Minibinder substitutions against the AMMECR1 domain of CA_C1420

The target was the AMMECR1 domain of protein CA_C1420 from Clostridium acetobutylicum. Its site combined largely hydrophobic strands with helices and loops rich in charged residues.

Target sequence: QEKDPYVKLARESLTQYLTTGEAIEEIPDYVTEEMRDLKRGVFVSLKKFGDLRGCIGTIFPVTDNIAEEIIRNAIEAGLNDPRFYEVGKDELVDIDFSVDVLDEPESATREELDPKKYGVIVTHGRKKGLLLPNLEGVNTVEEQLEIALEKADIDSHEDYTIEKFMVTRHKES

Starting binder, 64 residues: SDEEFMRRLRELAEELEREVTEELFRELVELIREIFAESDSREVRREGLRLYERFSGGRFANGR

Co-folded model of the target and the binder:
């Protein structure tokens, strides 16, 4: 089956790292022009039997393009998500990969939010919290903001700013 | 204990505030893994992830 190049690259990145100890250095030929040319935040999500197994990403890109960001964040999601033990190479067959590419965030008011359509970023000083859109169990703006603020350790009574962003999701199946 | 986990997080956070090094960040990741394996405390888990996101150089751990 022809695979979406975003998730194909994510799987190849983690697979190569787990088998050889080295990250992909030469960008594969199947990588699209968009993936080579645009800088975007990227989240790589790993699910095993429907449950979260790892999910690490960047809001602001730390590499030169989407392809490099995917390569990096796939390894991070598999090996350096502190909520989980490292993914073993024998687990890969049971893992479903997805890649979320973030549009650039923009300032937003509470009235402009929609937890199914937009992710949110809340900021107070150096404290920053993020929640992706369309998460199970997050059905209201109030719920979305509460969770993001809790993650950032921002008191709801503090002055904080809100940004929203959309996500293009790529899934293996 | 949860009290001991919070103390260890606080001490490590103080070191990381002075200088972020790969060794110190790795220690943080290992401590958080220990916390998630041994504690059901929402407070301790939340604090661990907050420090991860603060000192990771722009990495975020997403999912409820």
């Amino acid at each position: 089956q022809e695979k979406d190049p975003y998730v194909k690259l994510a799987r190849e990145s983690l697979t190569q790292y787990l088998t050889t100890g080295e990250a992909i250095e030469e960008i594969p030929d199947y990588v699209t022009e968009e993936m080579r040319d645009l800088k975007r935040g990227v989240f790589v999500s790993l699910k095993k039997f429907g449950d979260l197994r790892g999910c690490i990403g960047t809001i602001f890109p730390v590499t030169d393009n989407i392809a490099e960001e995917i390569i990096r964040n796939a390894i991070e999601a598999g090996l350096n998500d502190p909520r989980f033990y490292e993914v073993g190479k024998d687990e890969l067959v049971d893992i479903d990969f997805s890649v979320d590419v973030l549009d650039e965030p923009e300032s937003a008011t509470r009235e402009e939010l929609d937890p199914k359509k937009y992710g949110v970023i809340v900021t107070h000083g150096r404290k920053k919290g993020l929640l992706l859109p369309n998460l199970e169990g997050v059905n209201t703006v109030e719920e979305q903001l509460e969770i993001a603020l809790e993650k950032a350790d921002i008191d709801s009574h503090e002055d904080y700013t809100i940004e929203k962003f959309m996500v293009t999701r790529h899934k293996e199946s | 204990s949860d009290e001991e986990f919070m103390r260890r997080l606080r001490e490590l956070a103080e070191e990381l505030e002075r200088e972020v090094t790969e060794e110190l960040f790795r220690e943080l990741v290992e401590l958080i893994r220990e916390i998630f394996a041994e504690s059901d405390s929402r407070e301790v888990r939340r604090e661990g992830l907050r420090l991860y996101e603060r000192f990771s150089g722009g990495r975020f751990a997403n999912g409820r």

All structures and binding effects described here were computed, and none was measured.

At the start, binder helix 2 lay against target P82 and R83, while helix 3 reached target I56 and the stretch from E150 to D153. The binder's C-terminal loop ran along the strands, with F60 and N62 hydrogen-bonded, backbone to backbone, to target G57 and C55.

Candidate 1, V29I/Y52F/N62D, improved predicted binding and became the incumbent. Binder I29 in helix 2 still touched target P82, and F52 in helix 3 stayed against target I56 and P82 without the hydroxyl. In the loop, D62 retained the backbone bonds to target C55 and R83, packing against C55 instead of F43. A carboxylate may suit the neighbourhood of target R83 and K151, but no substitution was isolated.

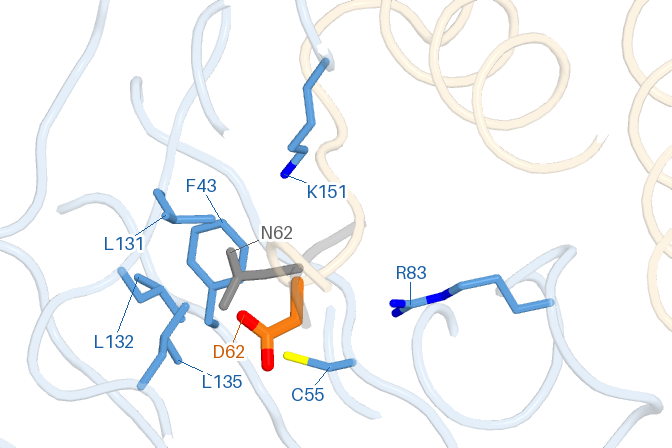
N62D near target C55, R83 and K151, with the old side chain gray, the new one orange and target residues blue. The close-ups each come from a single predicted structure, whose polar contacts are dashed; the discussion ignores those that don't recur across predictions.

Candidate 2 put E53Q/R54Y into helix 3 and was predicted to impair binding. Binder Y54 replaced a like-charge approach to target R126 with packing and a hydrogen bond. Q53 bonded to the backbone of target K128, whereas E53 had only grazed target K151. These apparently favorable contacts did not explain the loss.

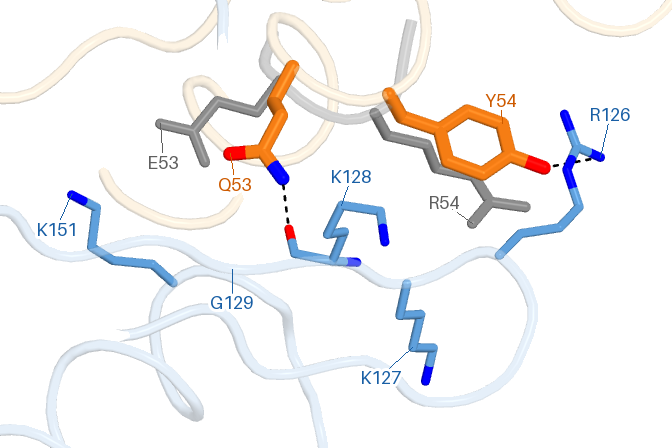
E53Q/R54Y beside target R126, K128 and K151.

With R59H/A61W, candidate 3, predicted binding was greatly reduced. In the binder loop, H59 hydrogen-bonded to target R72 but gave up the salt bridge to target E76, and W61 pressed against target R83 and K151. Binder D62 lost its backbone bonds to target C55 and R83, suggesting that the paired substitutions unseated the loop.

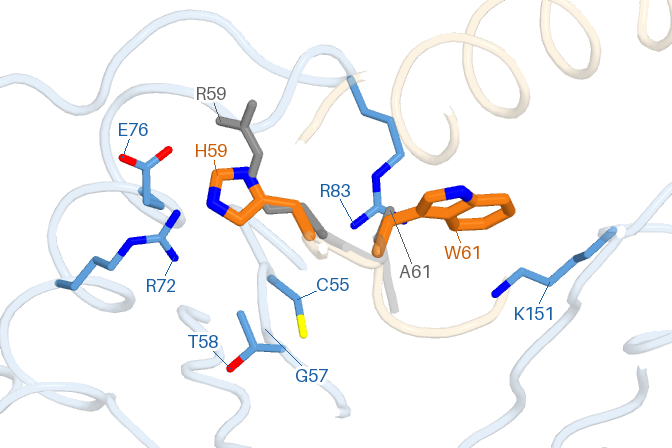
R59H/A61W with target R72, E76, R83 and K151.

Candidate 4, R50K/R64Q, left predicted binding essentially unchanged and was not kept. Binder K50 in helix 3 touched target K151 and lacked the arginine's salt bridge to target D153, which now paired with binder R54. The terminal Q64 stayed on target L135 and added hydrogen bonds to target K47, P133 and R169. Gains and losses may have cancelled.

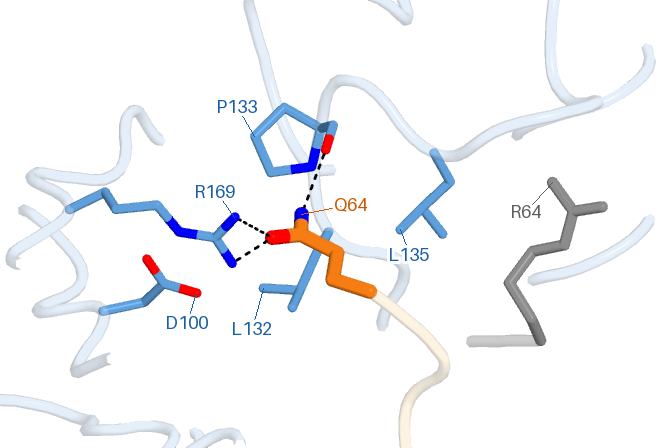
R64Q near target P133, L135 and R169, with the old binder laid onto the new pose.

For candidate 5, I32V/D62R, the prediction was severely impaired binding. Binder V32 in helix 2 still met target P82, although I29 and R33 no longer did. R62 lost the aspartate's backbone pairing with target C55 and brought a positive charge close to target R83 and K151. Repulsion was a plausible cause, though a contribution from the smaller valine could not be excluded.

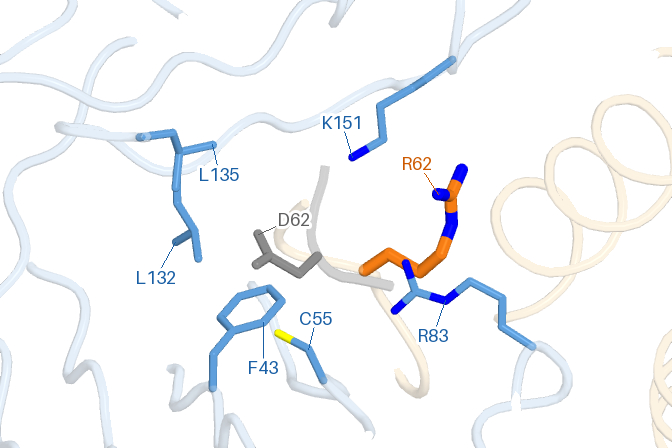
D62R among target C55, R83 and K151.

Candidate 6 carried E15R/R59L, slightly improved predicted binding, and took over as incumbent. Binder position 15, in helix 1, had no persistent target contact before or after. L59 kept the packing on target I56 and E76, shedding both the salt bridge to E76 and the like-charge approach to target R72. A neutral side chain may fit this mixed-charge patch a little better.

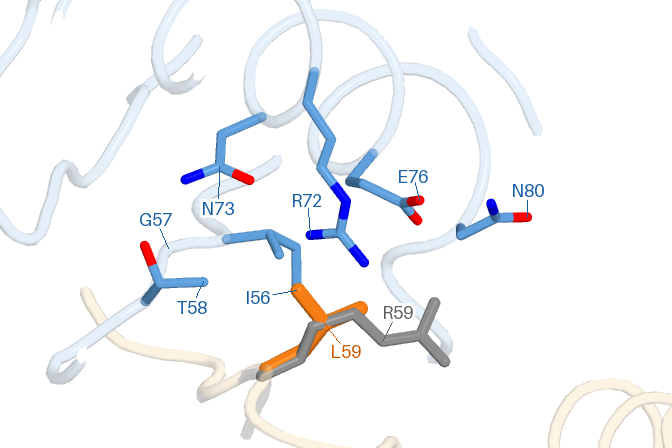
R59L beside target I56, R72 and E76.

Predicted binding was sharply reduced by F36Y/A61P, candidate 7. Binder Y36 in helix 2 lay on target R83 as the phenylalanine had. Where A61 had made only glancing contacts, P61 sat against target F43, C55 and L132. Binder L59 left target I56 and E76, and F60 left target F43, so the loop appeared to have slipped along the site.

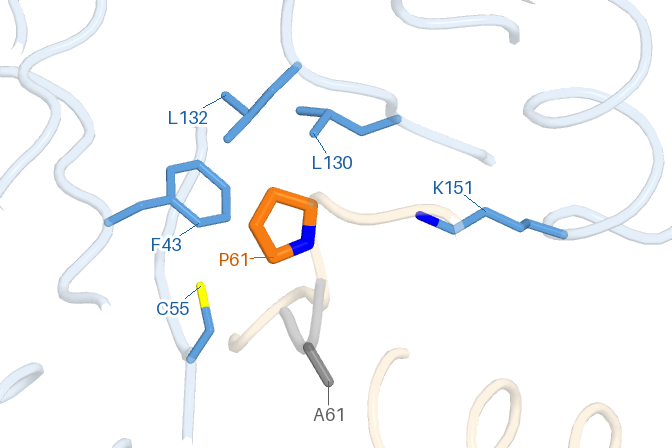
A61P near target F43, C55 and L132, with the old binder superimposed on the new pose.

Candidate 8, F52Y/D62W, made no appreciable difference to predicted binding, and the incumbent stayed. Binder Y52 touched target I56 and P82 as before. W62 forfeited the salt bridge that the incumbent's D62 made with target K151, but preserved the backbone bonds and spread its packing to target L52, C55 and L135. Bulk seemed tolerable here provided the backbone stayed put.

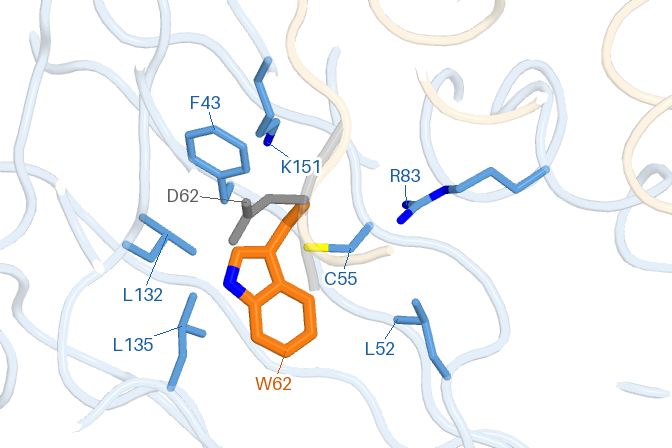
D62W among target F43, L52, C55, L132 and L135.

R50W/A61Q, candidate 9, was predicted to impair binding greatly. Binder W50 extended the arginine's contact with target D153 to K151 and A152, while Q61 engaged target D81 and R83 in place of alanine's light touches. Binder D62 gained a salt bridge to target R83 but lost its backbone bonds. As in candidate 3, new side-chain contacts apparently could not replace that anchoring.

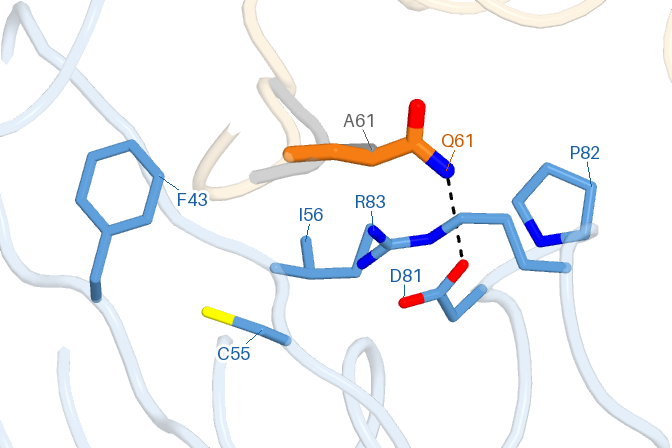
A61Q near target C55, D81 and R83.

Candidate 10 combined R26E/I29V/D62N, and predicted binding was reduced. In helix 2, E26 lost the arginine's hydrogen bond to target N80, while V29 still reached target P82. Binder N62 held the backbone bonds but could not form the salt bridge to target K151. Either polar loss, or the smaller valine, could have contributed.

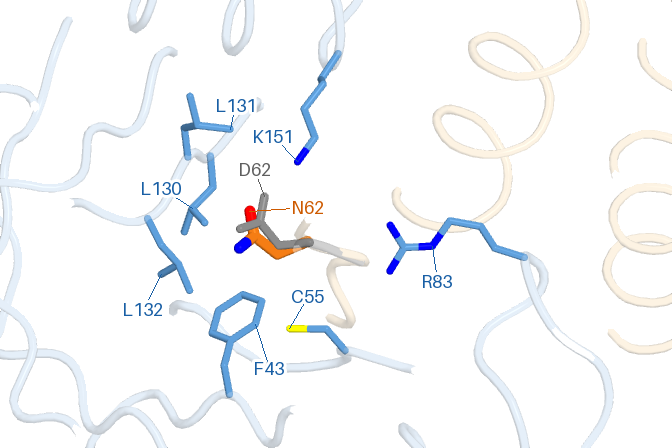
D62N with target F43, C55, R83 and K151.

Candidate 11, R26N/D62F, brought a large reduction in predicted binding. Binder N26 also failed to reach target N80. F62 abandoned the pairing with target C55 for a patch formed by target I56, D81, P82 and R83, and the binder shifted on the site. Since tryptophan had been accommodated at position 62, displacement was a likelier explanation than size alone.

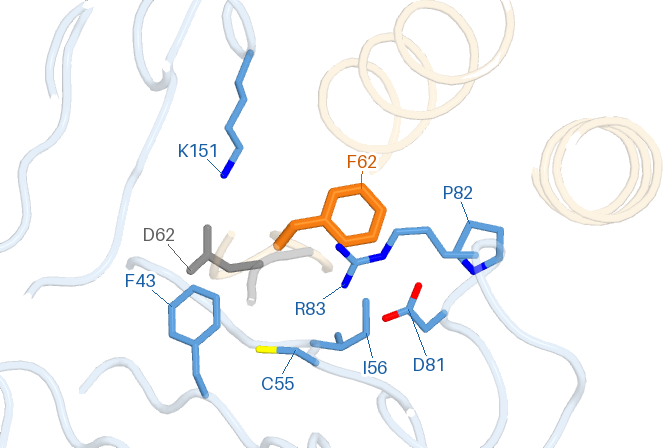
D62F with target C55, I56, D81, P82 and R83.

With F60I/A61P, candidate 12, predicted binding was slightly improved, and both substitutions were carried forward. Binder I60 preserved the phenylalanine's packing on target F43 and I59 and its backbone bond to target G57. P61 rested on target I56, which alanine had only brushed. Proline may have steadied the loop, but its different placement in candidate 7 suggested a dependence on the surrounding sequence.

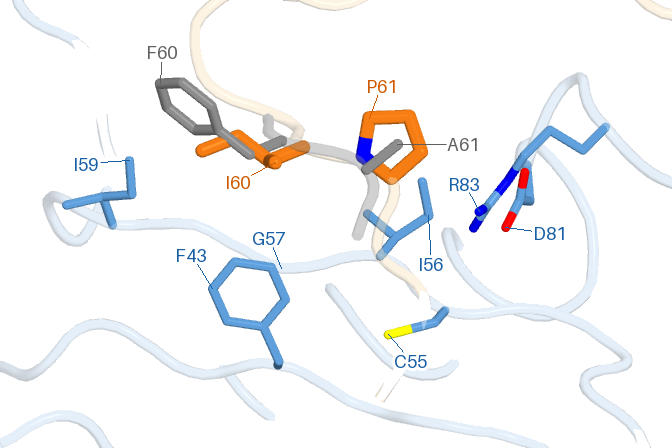
F60I/A61P beside target F43, I56, G57 and I59.

Candidate 13 was D62N alone, with predicted binding about unchanged, so D62 stayed. Binder N62 reproduced the packing on target F43 and L132 and the backbone bonds to target C55 and R83. It also hydrogen-bonded to target K151, while binder P61 came off target I56. The negative charge appeared dispensable in this background.

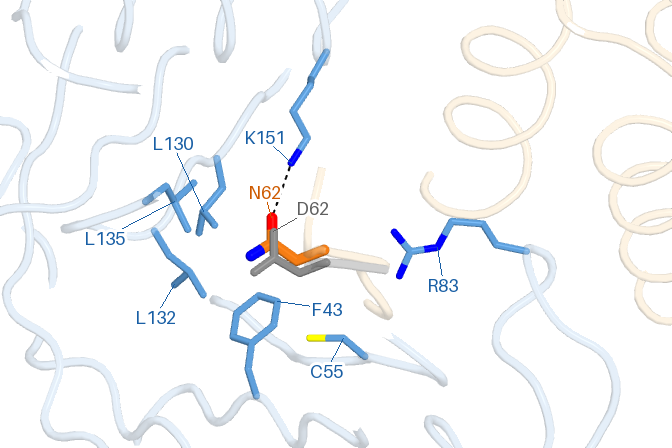
D62N near target C55, R83, L132 and K151.

The single substitution R46M, candidate 14, was predicted to improve binding and entered the incumbent. Binder R46 in helix 3 had by now only marginal contact with target E150, whereas methionine packed against both E150 and K151. Its flexible, nonpolar chain probably suited the aliphatic parts of those side chains. Nearby, binder R42 reached target E150, and R50 gained a bond to the E150 backbone and a salt bridge to target D153.

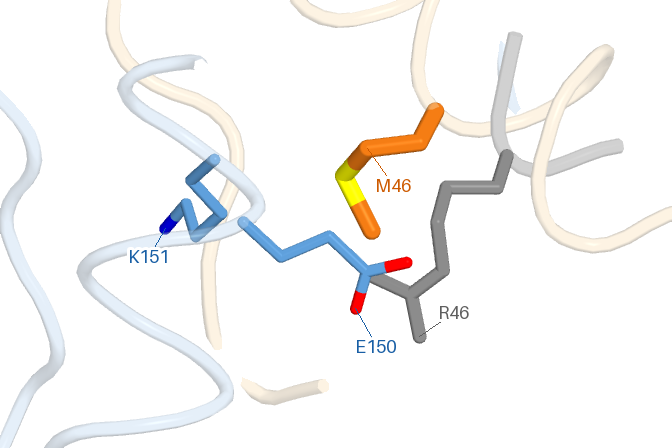
R46M beside target E150 and K151.

Candidate 15, M6R/F36Y, improved predicted binding and replaced the incumbent. Binder position 6 in helix 1 made no lasting target contact with either side chain, and Y36 kept the ring against target R83. Binder R33 gained a hydrogen bond to the backbone of target D81. The contacts did not reveal which substitution helped, but Y36, also present in candidate 7, was evidently not harmful in every setting.

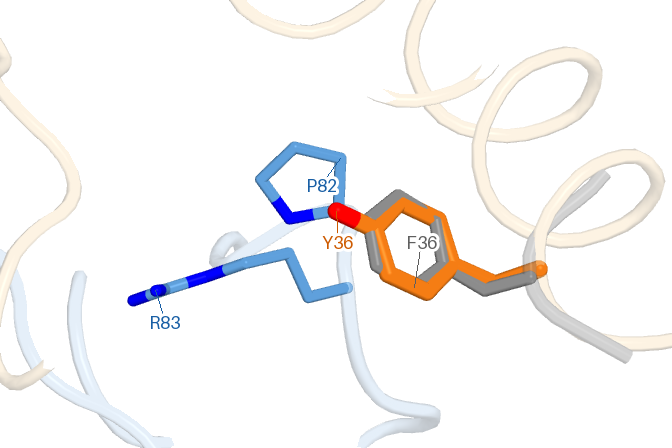
F36Y beside target P82 and R83.

Candidate 16 was the reversion I60F, and predicted binding was greatly reduced. Binder I60 had rested on target F43 and I59 and paired with G57, but F60 moved to target I56, D81, P82 and R83. Binder R33 also lost its hold on target D81, F84 and E86. Phenylalanine had occupied the original spot in earlier incumbents, so the problem was probably contextual, perhaps involving the adjacent P61.

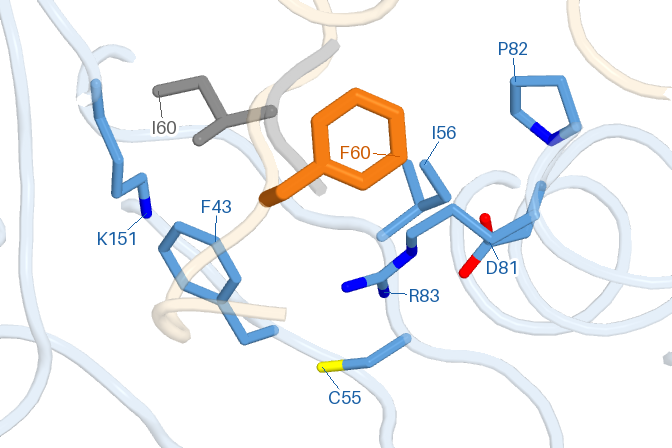
I60F with target F43, I56, D81, P82 and R83.

L59R/I60F, candidate 17, was predicted to impair binding. This time binder F60 stayed on target F43 and I59 and kept its bond to G57, which may explain why the loss was smaller than in candidate 16. R59 restored both the salt bridge to target E76 and the like-charge approach to target R72. Binder R33 let go of target D81 and E86, and R42 of target E150.

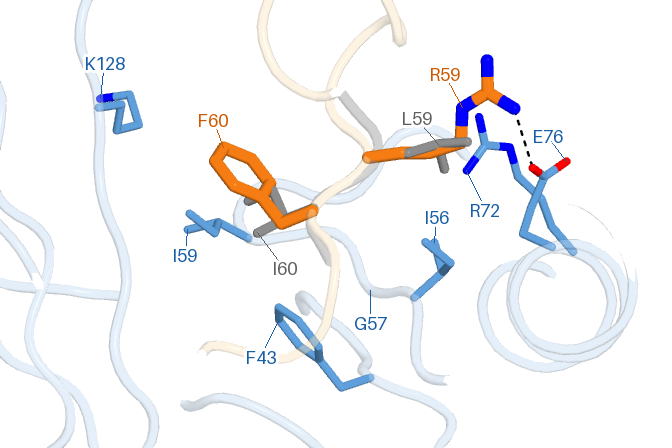
L59R/I60F near target F43, G57, I59, R72 and E76.

For candidate 18, I29V/D62N, predicted binding was strongly reduced. Binder V29 kept target P82 but lost the isoleucine's contact with N80. N62 retained the backbone bonds but lacked the incumbent's salt bridge to target K151 and packing on L131, and it hydrogen-bonded to target L130 instead of L132. Binder R33 and R42 again lost contacts. The neutral result of candidate 13 cast suspicion on valine, although D62 had since gained interactions and either substitution could have mattered.

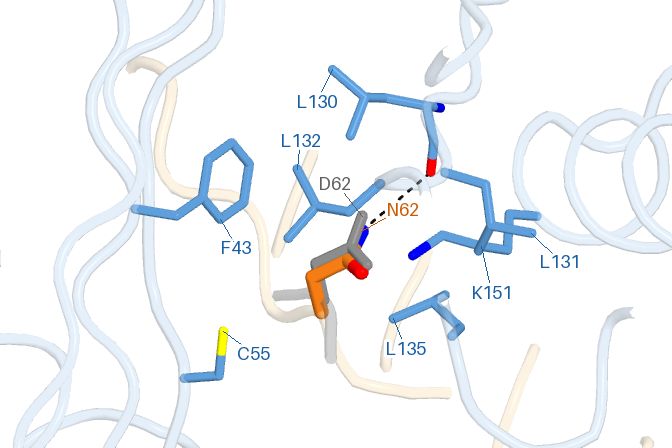
D62N among target L130, L131, L132 and K151.

The best design overall was candidate 15, carrying M6R/E15R/V29I/F36Y/R46M/Y52F/R59L/F60I/A61P/N62D. Its predicted binding was greatly improved over the start, and its interface was modelled with confidence.

Final sequence: SDEEFRRRLRELAERLEREVTEELFRELIELIREIYAESDSREVRMEGLRLFERFSGGLIPDGR

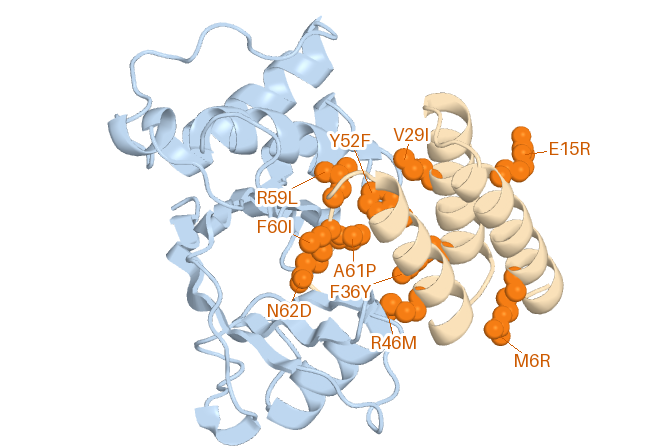
The final complex, with the target pale blue, the binder pale orange and side chains that differ from the start as orange spheres.

The predictions favored a binder whose loop stayed paired with the target strands, position 60 with target G57 and position 62 with target C55. The preferred loop had neutral leucine at 59, isoleucine at 60 over target F43 and I59, and proline at 61 in company with that isoleucine. Aspartate at 62 complemented target K151, though asparagine and tryptophan were tolerated in some backgrounds.

On the binder helices, the favored design placed hydrophobic I29, I32 and F52 around target P82, with an aromatic ring at 36 and L49 against target R83. Methionine at 46, against target E150 and K151, was the one gain isolated to a single substitution. Binder arginines 26, 33, 42 and 50 supplied polar contacts to target N80, E86, E150 and D153 respectively, though none was varied alone.

The predictions argued against phenylalanine at binder position 60 beside P61. Less certainly, because they came with other substitutions, they disfavored arginine or phenylalanine at 62, tryptophan or glutamine at 61, a return to valine at 29 and the loss of R26. Extra side-chain contacts were consistently a poor trade when they cost the loop its backbone pairing.